Interviewer: The binder covers a patch of loops and neighboring helices on gamma-glutamylcyclotransferase from Larsenimonas.

The target sequence is: MPRLFVYAHLLRTAPLHHLLDGARLLGHHRTTTSFTLLETTCGVCLSPEGTTPIDGEVYSLTYSHLNALDEALINTHPLHRAELVTPYGEAWYYALDPVPMDAVALPHGDWLAWRARQRR

The starting minibinder, 69 residues long, is: NSETEEEIAKAIEQFFKYMDWMIWNALMEFLASGDDSEEAREAFIEDIRRRAERLLKSLIKYIREVMAQ

Co-folded model of the target and the binder:
């Protein structure tokens, strides 16, 4: 019922993807150009203020599963949930709050490409 | 004063939240790589050290600014 847009650490092939075990993948989605990926010392996060499209995946999950994600991601970590529109309907996403002062805007919205460069 | 002390305490709490998120992401990436060589472990530890130092330097800078107000 609730939907989740993931764009970095939770993507398929990303190390935290296992947190989505049991959720149903609805499909890939590239957002409008109203966003930016921010690179920070503690990770990459999505900002709703920007000029790039963001590549990601949309999942359908239960409210119980969403609550478990909040426990894993929000209570001990500096993340919050916000919403954006997808072809599958409105979806939640996780982002840093507050954003670290060292954040740098990436010129693109493709975390997998960014990650591949980090792993060379 | 008590407002300054509260602001510093909040900054330290936030610093540890950033540290937790950074360590978890880096550790999970390291474990997912499958590379258990000594070189890979040393690179991972050094990466953590560098990022922790940057976060700590940012915290110290912020606290100094708060104390100067």
């Amino acid at each position: 019922m609730p939907r989740l847009f993931v764009y970095a650490h939770l993507l398929r092939t990303a190390p935290l993807h296992h947190l989505l075990d049991g959720a149903r993948l609805l499909g890939h989605h590239r957002t409008t150009t109203s966003f930016t990926l921010l690179e920070t010392t503690c990770g990459v996060c999505l900002s709703p203020e920007g000029t790039t499209p963001i590549d990601g995946e949309v999942y359908s999950l239960t409210y119980s599963h969403l609550n478990a994600l909040d426990e894993a991601l929000i209570n001990t970590h500096p993340l919050h949930r916000a919403e954006l529109v997808t072809p599958y309907g409105e979806a939640w996403y996780y982002a840093l709050d507050p954003v670290p002062m060292d954040a740098v805007a990436l010129p693109h919205g493709d975390w997998l490409a960014w990650r591949a460069r980090q792993r060379r | 004063n008590s407002e300054t002390e509260e602001e510093i305490a909040k900054a330290i709490e936030q610093f540890f939240k950033y540290m937790d998120w950074m360590i978890w992401n880096a550790l999970m990436e390291f474990l997912a790589s499958g590379d258990d060589s000594e070189e890979a472990r040393e690179a991972f530890i050094e990466d953590i050290r560098r990022r922790a130092e940057r976060l700590l330097k940012s915290l110290i800078k912020y606290i100094r600014e708060v104390m100067a107000q």

How do they meet?

Designer: All structures and binding outcomes here are computed predictions, not measurements. The binder's first helix sets Tyr18, Trp21 and Trp24 against a surface including target Leu16, Cys42, His77 and Pro78, while its Glu29 pairs with target Arg115 and Arg119. The second helix meets target Thr41 and Asp102.

Interviewer: The first trial is Asp20→Glu/Arg51→Tyr/Leu55→His. What happens?

Designer: Asp20 grazes target Thr76 and His77; Arg51 and Leu55 touch target Thr41, the arginine hydrogen-bonding to its backbone. Predicted affinity is far lower, with no reliable placement. Rings may fit badly beside Thr41, but no mutation is isolated.

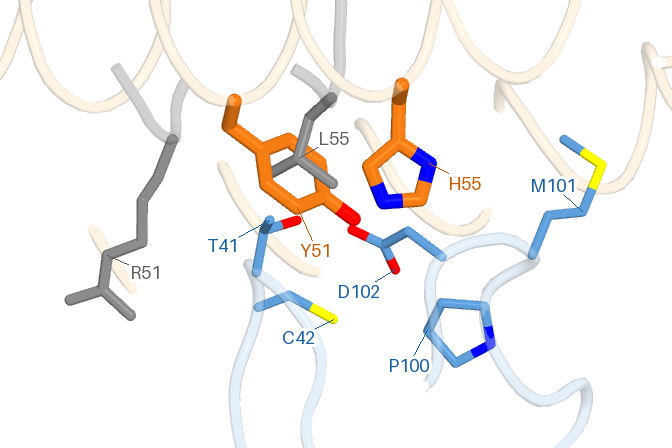
Leu55→His/Arg51→Tyr near target Thr41 and Asp102, with old side chains gray, new ones orange and target residues blue. The close-ups each come from a single predicted structure, whose polar contacts are dashed; some don't hold up in repeat predictions, and the text doesn't count them.

Interviewer: What about Trp24→Gln alone?

Designer: Trp24 rests against target Leu16, Leu73 and His77. The variant is a far poorer predicted binder, and its position is uncertain. Glutamine is probably too small and polar for this largely hydrophobic patch.

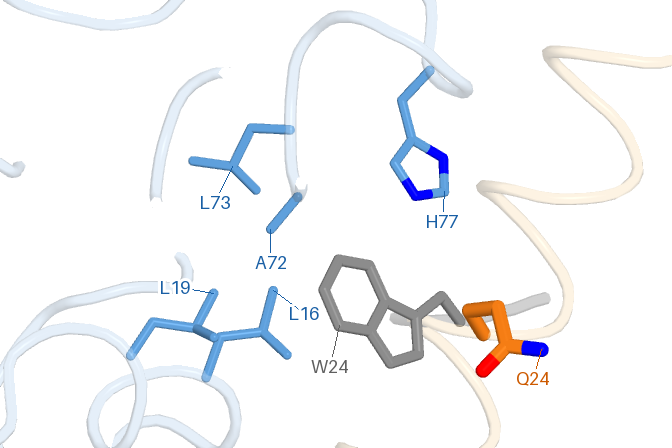
Trp24→Gln, overlaid on the earlier pose, near target Leu16, Leu73 and His77.

Interviewer: And Tyr18→Lys?

Designer: Tyr18 contacts target Cys42, Pro78 and Pro100 and hydrogen-bonds to the Pro98 backbone. The mutation is computed to be strongly unfavorable, leaving no dependable pose. A charge likely sits badly among those prolines.

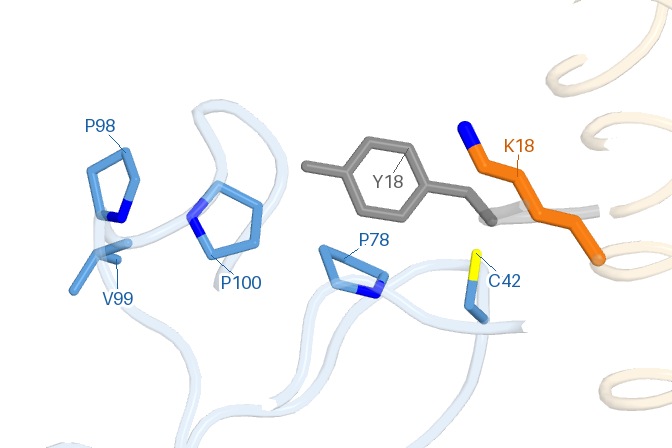
Tyr18→Lys near target Cys42, Pro78 and Pro100.

Interviewer: How does Tyr18→Leu/Asn25→Leu/Met28→Glu fare?

Designer: Tyr18 occupies that proline patch, Asn25 touches target His9, and Met28 covers target Pro15 and Leu16. Predicted affinity is about unchanged, so the incumbent stays. Leu18 keeps the packing without the hydrogen bond, Leu25 adds target Leu16, and Glu28 hydrogen-bonds to target His18. Gains and losses may cancel.

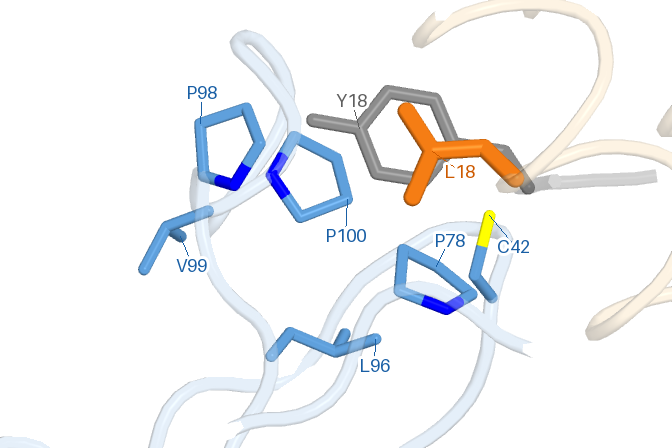
Tyr18→Leu beside target Cys42, Pro78 and Pro100.

Interviewer: What of Ala32→Trp/Arg54→Trp/Leu55→Lys?

Designer: Ala32 touches target Pro15; Arg54 and Leu55 meet target Thr41, and the arginine forms a salt bridge with target Asp102. This scores far below the incumbent and cannot be placed confidently. Added bulk or the removed charge pair could be responsible.

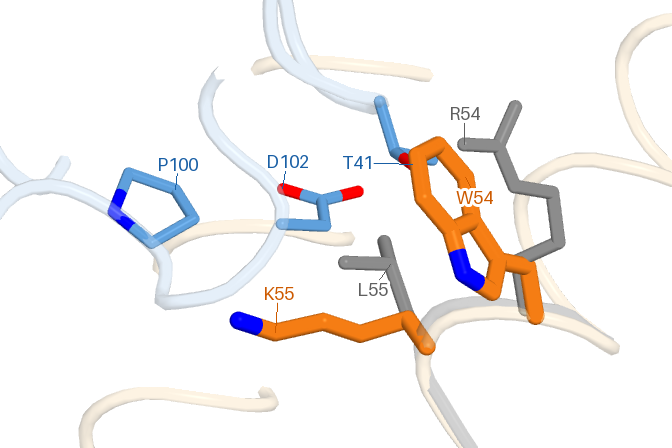
Arg54→Trp/Leu55→Lys, overlaid on the earlier pose, near target Thr41 and Asp102.

Interviewer: And Tyr18→Trp/Asp20→Glu/Ser33→Thr?

Designer: Tyr18 lies among the target prolines, while Asp20 and Ser33 only brush the surface. The set is predicted to impair binding. Trp18 retains tyrosine's contacts and Glu20 hydrogen-bonds to target His77, but binder Trp21 loses target His9 and binder Trp24 loses target Leu73. Larger side chains may shift the helix.

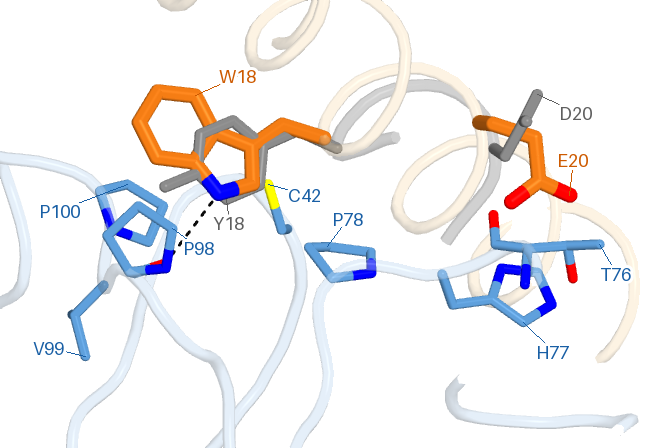
Tyr18→Trp/Asp20→Glu near target His77, Pro78 and Pro98.

Interviewer: What comes of Tyr18→Asn/Asn25→Val/Glu29→Gln/Arg51→Met?

Designer: The originals meet the target's proline patch, His9, arginine pair and Thr41, respectively. Predicted affinity is much lower, and no trustworthy pose emerges. Removing both a packing ring and salt bridges plausibly contributes.

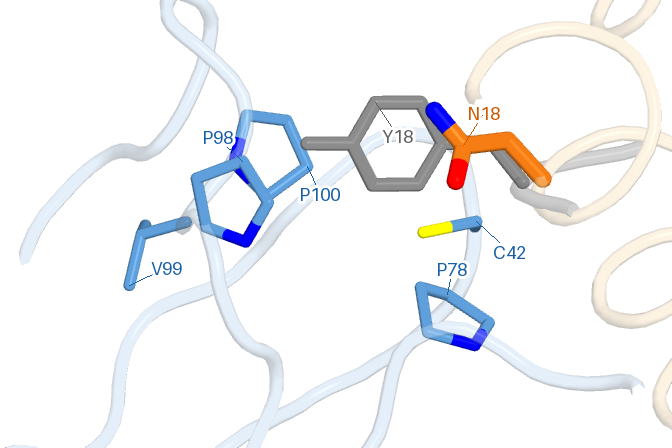
Tyr18→Asn, overlaid on the earlier pose, near target Pro78 and Pro100.

Interviewer: How about Asp20→Asn?

Designer: Asp20 hardly reaches target Thr76 and His77. The mutation is predicted to improve binding, giving a new incumbent. Asn20 hydrogen-bonds to the target Thr76 backbone, and binder Lys17 now touches that residue too. The likely reason is that an amide can donate a hydrogen bond to a backbone carbonyl, which aspartate and glutamate cannot.

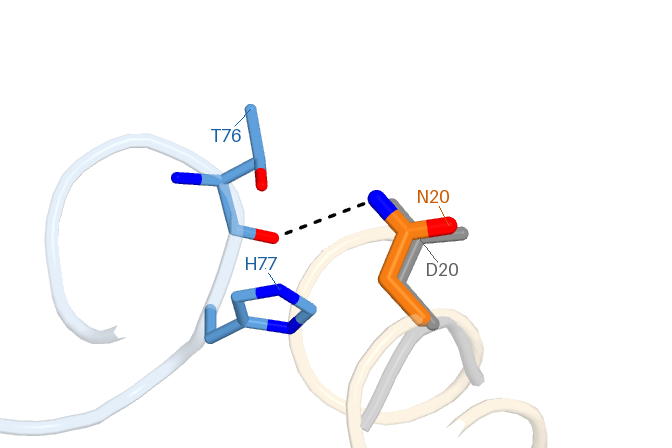
Asp20→Asn beside target Thr76 and His77.

Interviewer: What follows from Glu3→Lys/Asn25→Leu/Arg51→Lys/Ser58→Gln?

Designer: Glu3 and Ser58 make no lasting contact; Asn25 and Arg51 hydrogen-bond to the target backbone at Cys42 and Thr41. This is a better predicted binder, and all four mutations carry forward. Both bonds go, but Leu25 spans target His9 and Leu16, Gln58 reaches target Met101 and hydrogen-bonds to Asp102, and binder Trp21 bonds to the Cys42 backbone. Broader coverage probably helps, though the credit cannot be divided.

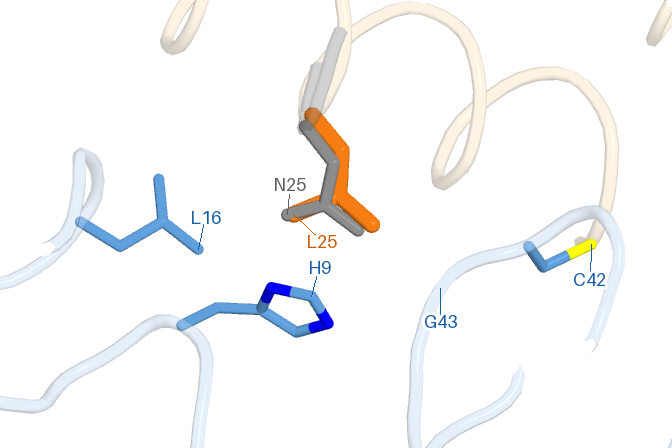
Asn25→Leu near target His9, Leu16 and Cys42.

Interviewer: And Lys17→Arg/Trp24→Phe/Arg49→Glu/Glu65→Ala?

Designer: Lys17 lies along target Thr76 through Pro78, Trp24 covers its hydrophobic patch, and the others lack steady contacts. The variant scores level with the incumbent and is set aside. Arg17 adds backbone hydrogen bonds to target Asn75 and His77; Phe24 keeps target Leu16 and His77 but loses Leu73. A smaller ring seems sufficient.

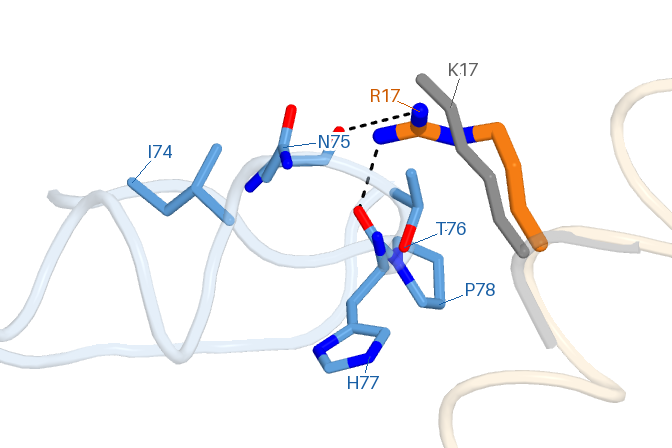
Lys17→Arg near target Asn75 and His77.

Interviewer: What does Gln14→Asn/Trp24→Phe/Met28→His do?

Designer: Gln14 touches target Pro98, while Trp24 and Met28 share target Leu16. The combination is computed to be favorable and becomes the incumbent. Those contacts persist, and Phe24 again gives up target Leu73, so the contacts do not explain the gain.

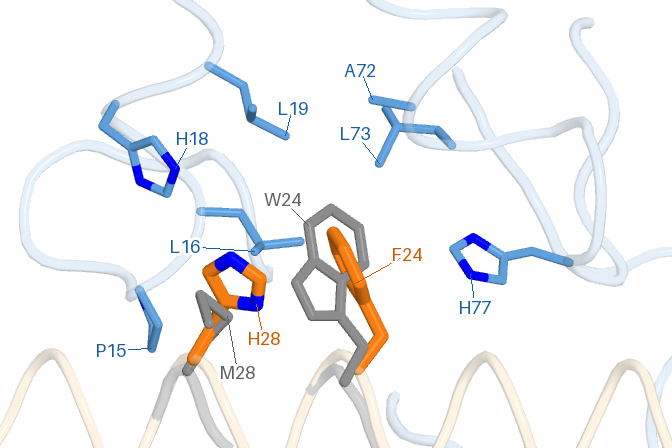
Trp24→Phe/Met28→His near target Leu16, Leu73 and His77.

Interviewer: How does Glu29→Asp/Arg54→Ile/Tyr62→Phe compare?

Designer: Glu29 pairs with the target arginines, Arg54 now just skims target Thr41, and Tyr62 touches target Met101. Predicted affinity holds steady, and the incumbent remains. Asp29 keeps both salt bridges, suggesting charge matters more than length. Ile54 leans on Thr41, while Phe62 leaves Met101.

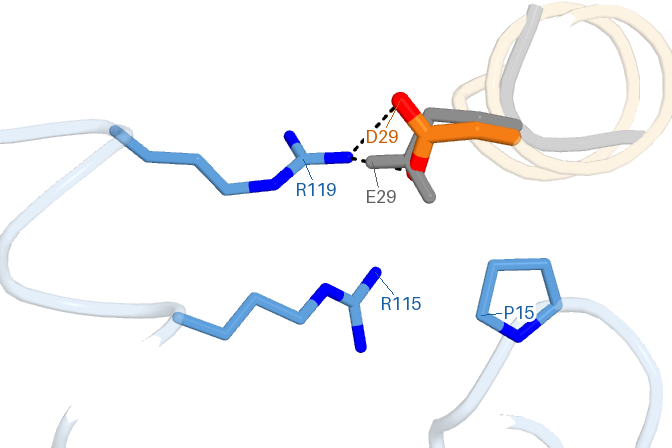
Glu29→Asp near target Pro15, Arg115 and Arg119.

Interviewer: What about Lys17→Arg/Tyr18→Arg/Trp21→Leu/His28→Gln?

Designer: Lys17 and Tyr18 share target Pro78, His28 touches target Leu16, and Trp21 spans target Leu16, Cys42, Leu73 and His77 through Leu79. The result is a much poorer predicted binder. Leu21 loses Leu16, Leu73 and the Cys42 hydrogen bond; Arg18 loses target Pro78 and Pro98. These losses apparently outweigh Arg17's new backbone bonds.

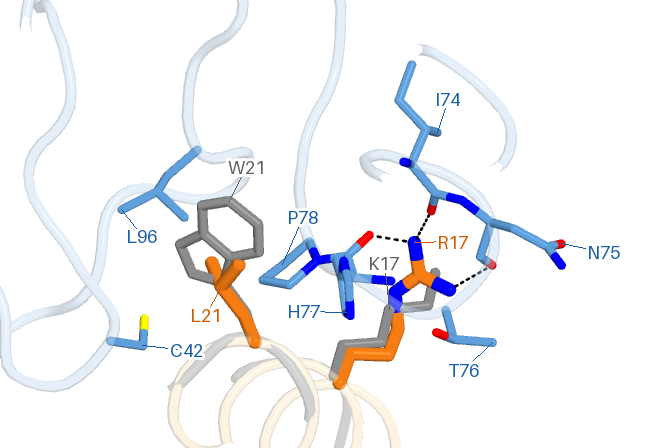
Trp21→Leu/Lys17→Arg near target Cys42, Asn75 and His77.

Interviewer: And Trp21→Ile/Phe24→Asn/Leu25→Thr?

Designer: All three originals converge on target Leu16, and both rings touch target His77. The set is predicted to impair binding severely, with no credible placement. Smaller or more polar side chains probably strip the interface of its hydrophobic center.

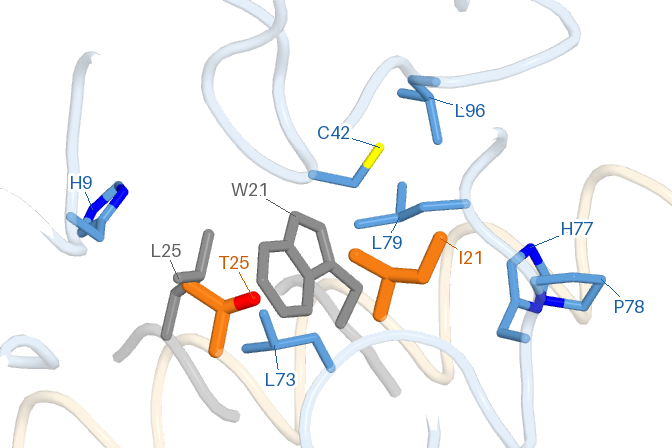
Trp21→Ile/Leu25→Thr near target His9, Cys42 and His77.

Interviewer: What happens with Leu59→Lys?

Designer: Leu59, in the second helix, has no stable target contact. The variant scores below the incumbent. Lys59 makes none either, yet binder Asn14 loses target Pro98 and binder Asn20 loses its hydrogen bond. The charge may disturb packing between the binder's helices.

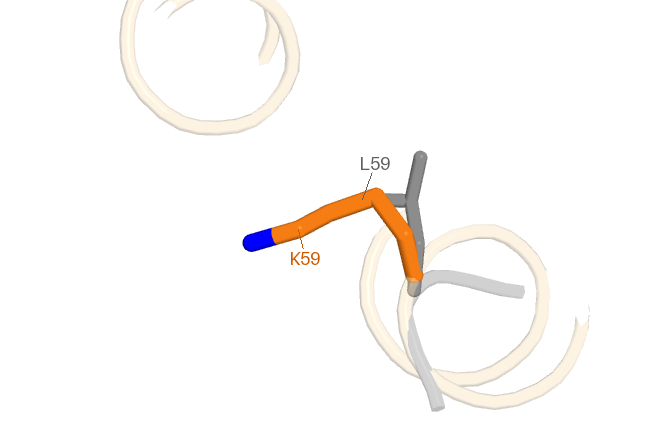
Leu59→Lys, with no target residue near enough to draw.

Interviewer: And with Lys17→Arg/Ile23→Val/Ala26→Leu/Tyr62→Ala?

Designer: Only Lys17 and Tyr62 contact the target, around His77 and at Met101. The effect is computed to be neutral, so nothing carries forward. Arg17 again bonds to the target backbone without evident benefit. Ala62 scarcely reaches Met101, but binder Lys61 now does, perhaps compensating.

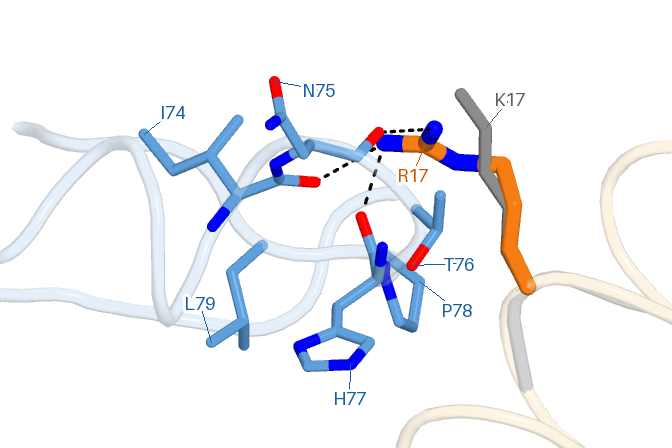
Lys17→Arg beside target Ile74, Asn75 and His77.

Interviewer: How about Leu25→Ile/Glu29→Gly/Lys51→Leu/Leu55→Met?

Designer: Leu25 covers target His9 and Leu16, Glu29 holds the arginine pair, and Lys51 and Leu55 meet target Thr41. Predicted affinity is far lower. Ile25 adds target Pro15, but the salt bridges vanish and Leu51 and Met55 make only glancing contact. Glycine may also loosen the helix.

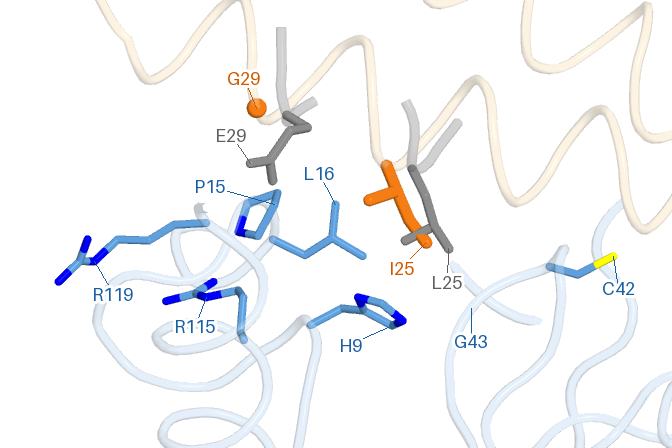
Leu25→Ile/Glu29→Gly near target Pro15, Arg115 and Arg119.

Interviewer: What does Lys51→Arg do?

Designer: Lys51 rests on target Thr41. The reversion scores about the same as the incumbent, which stays. Arg51 regains the backbone hydrogen bond, so that bond seems to add little.

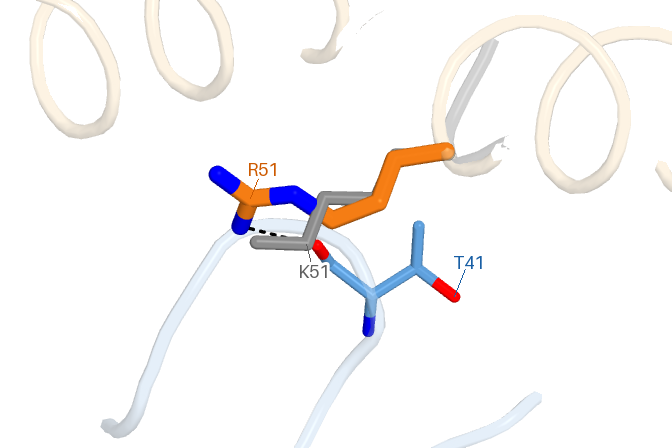
Lys51→Arg beside target Thr41.

Interviewer: Which design comes out best?

Designer: The one combining Glu3→Lys/Gln14→Asn/Asp20→Asn/Trp24→Phe/Asn25→Leu/Met28→His/Arg51→Lys/Ser58→Gln. It is a far better predicted binder than the start, with a confidently modelled interface.

Its sequence is: NSKTEEEIAKAIENFFKYMNWMIFLALHEFLASGDDSEEAREAFIEDIRRKAERLLKQLIKYIREVMAQ

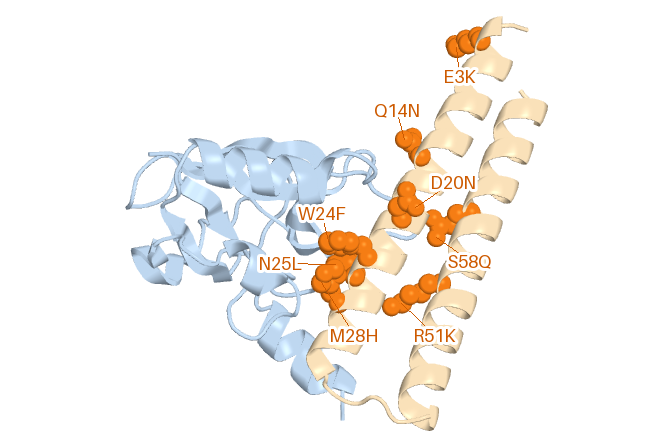
The final complex, target pale blue and binder pale orange, with side chains that differ from the start as orange spheres.

Interviewer: So what does this target want from a binder?

Designer: The predictions favor a hydrophobic face on the binder's first helix: Trp21 at the center, an aromatic ring at 24, Leu25 alongside, and tyrosine, or perhaps leucine, at 18 against the target prolines. Around it, they favor Asn20 for the target Thr76 backbone, the only gain isolated to one mutation, and an acid at 29 for target Arg115 and Arg119. On the second helix, they are consistent with lysine or arginine at 51 and Leu55 beside target Thr41, and with Gln58 reaching target Asp102.

They disfavor positive charge at binder position 18, an amide at 24, and lysine at 59, even away from the interface. Combinations that shrink Trp21, remove the acid at 29 or replace Leu55 are all predicted to bind much more weakly.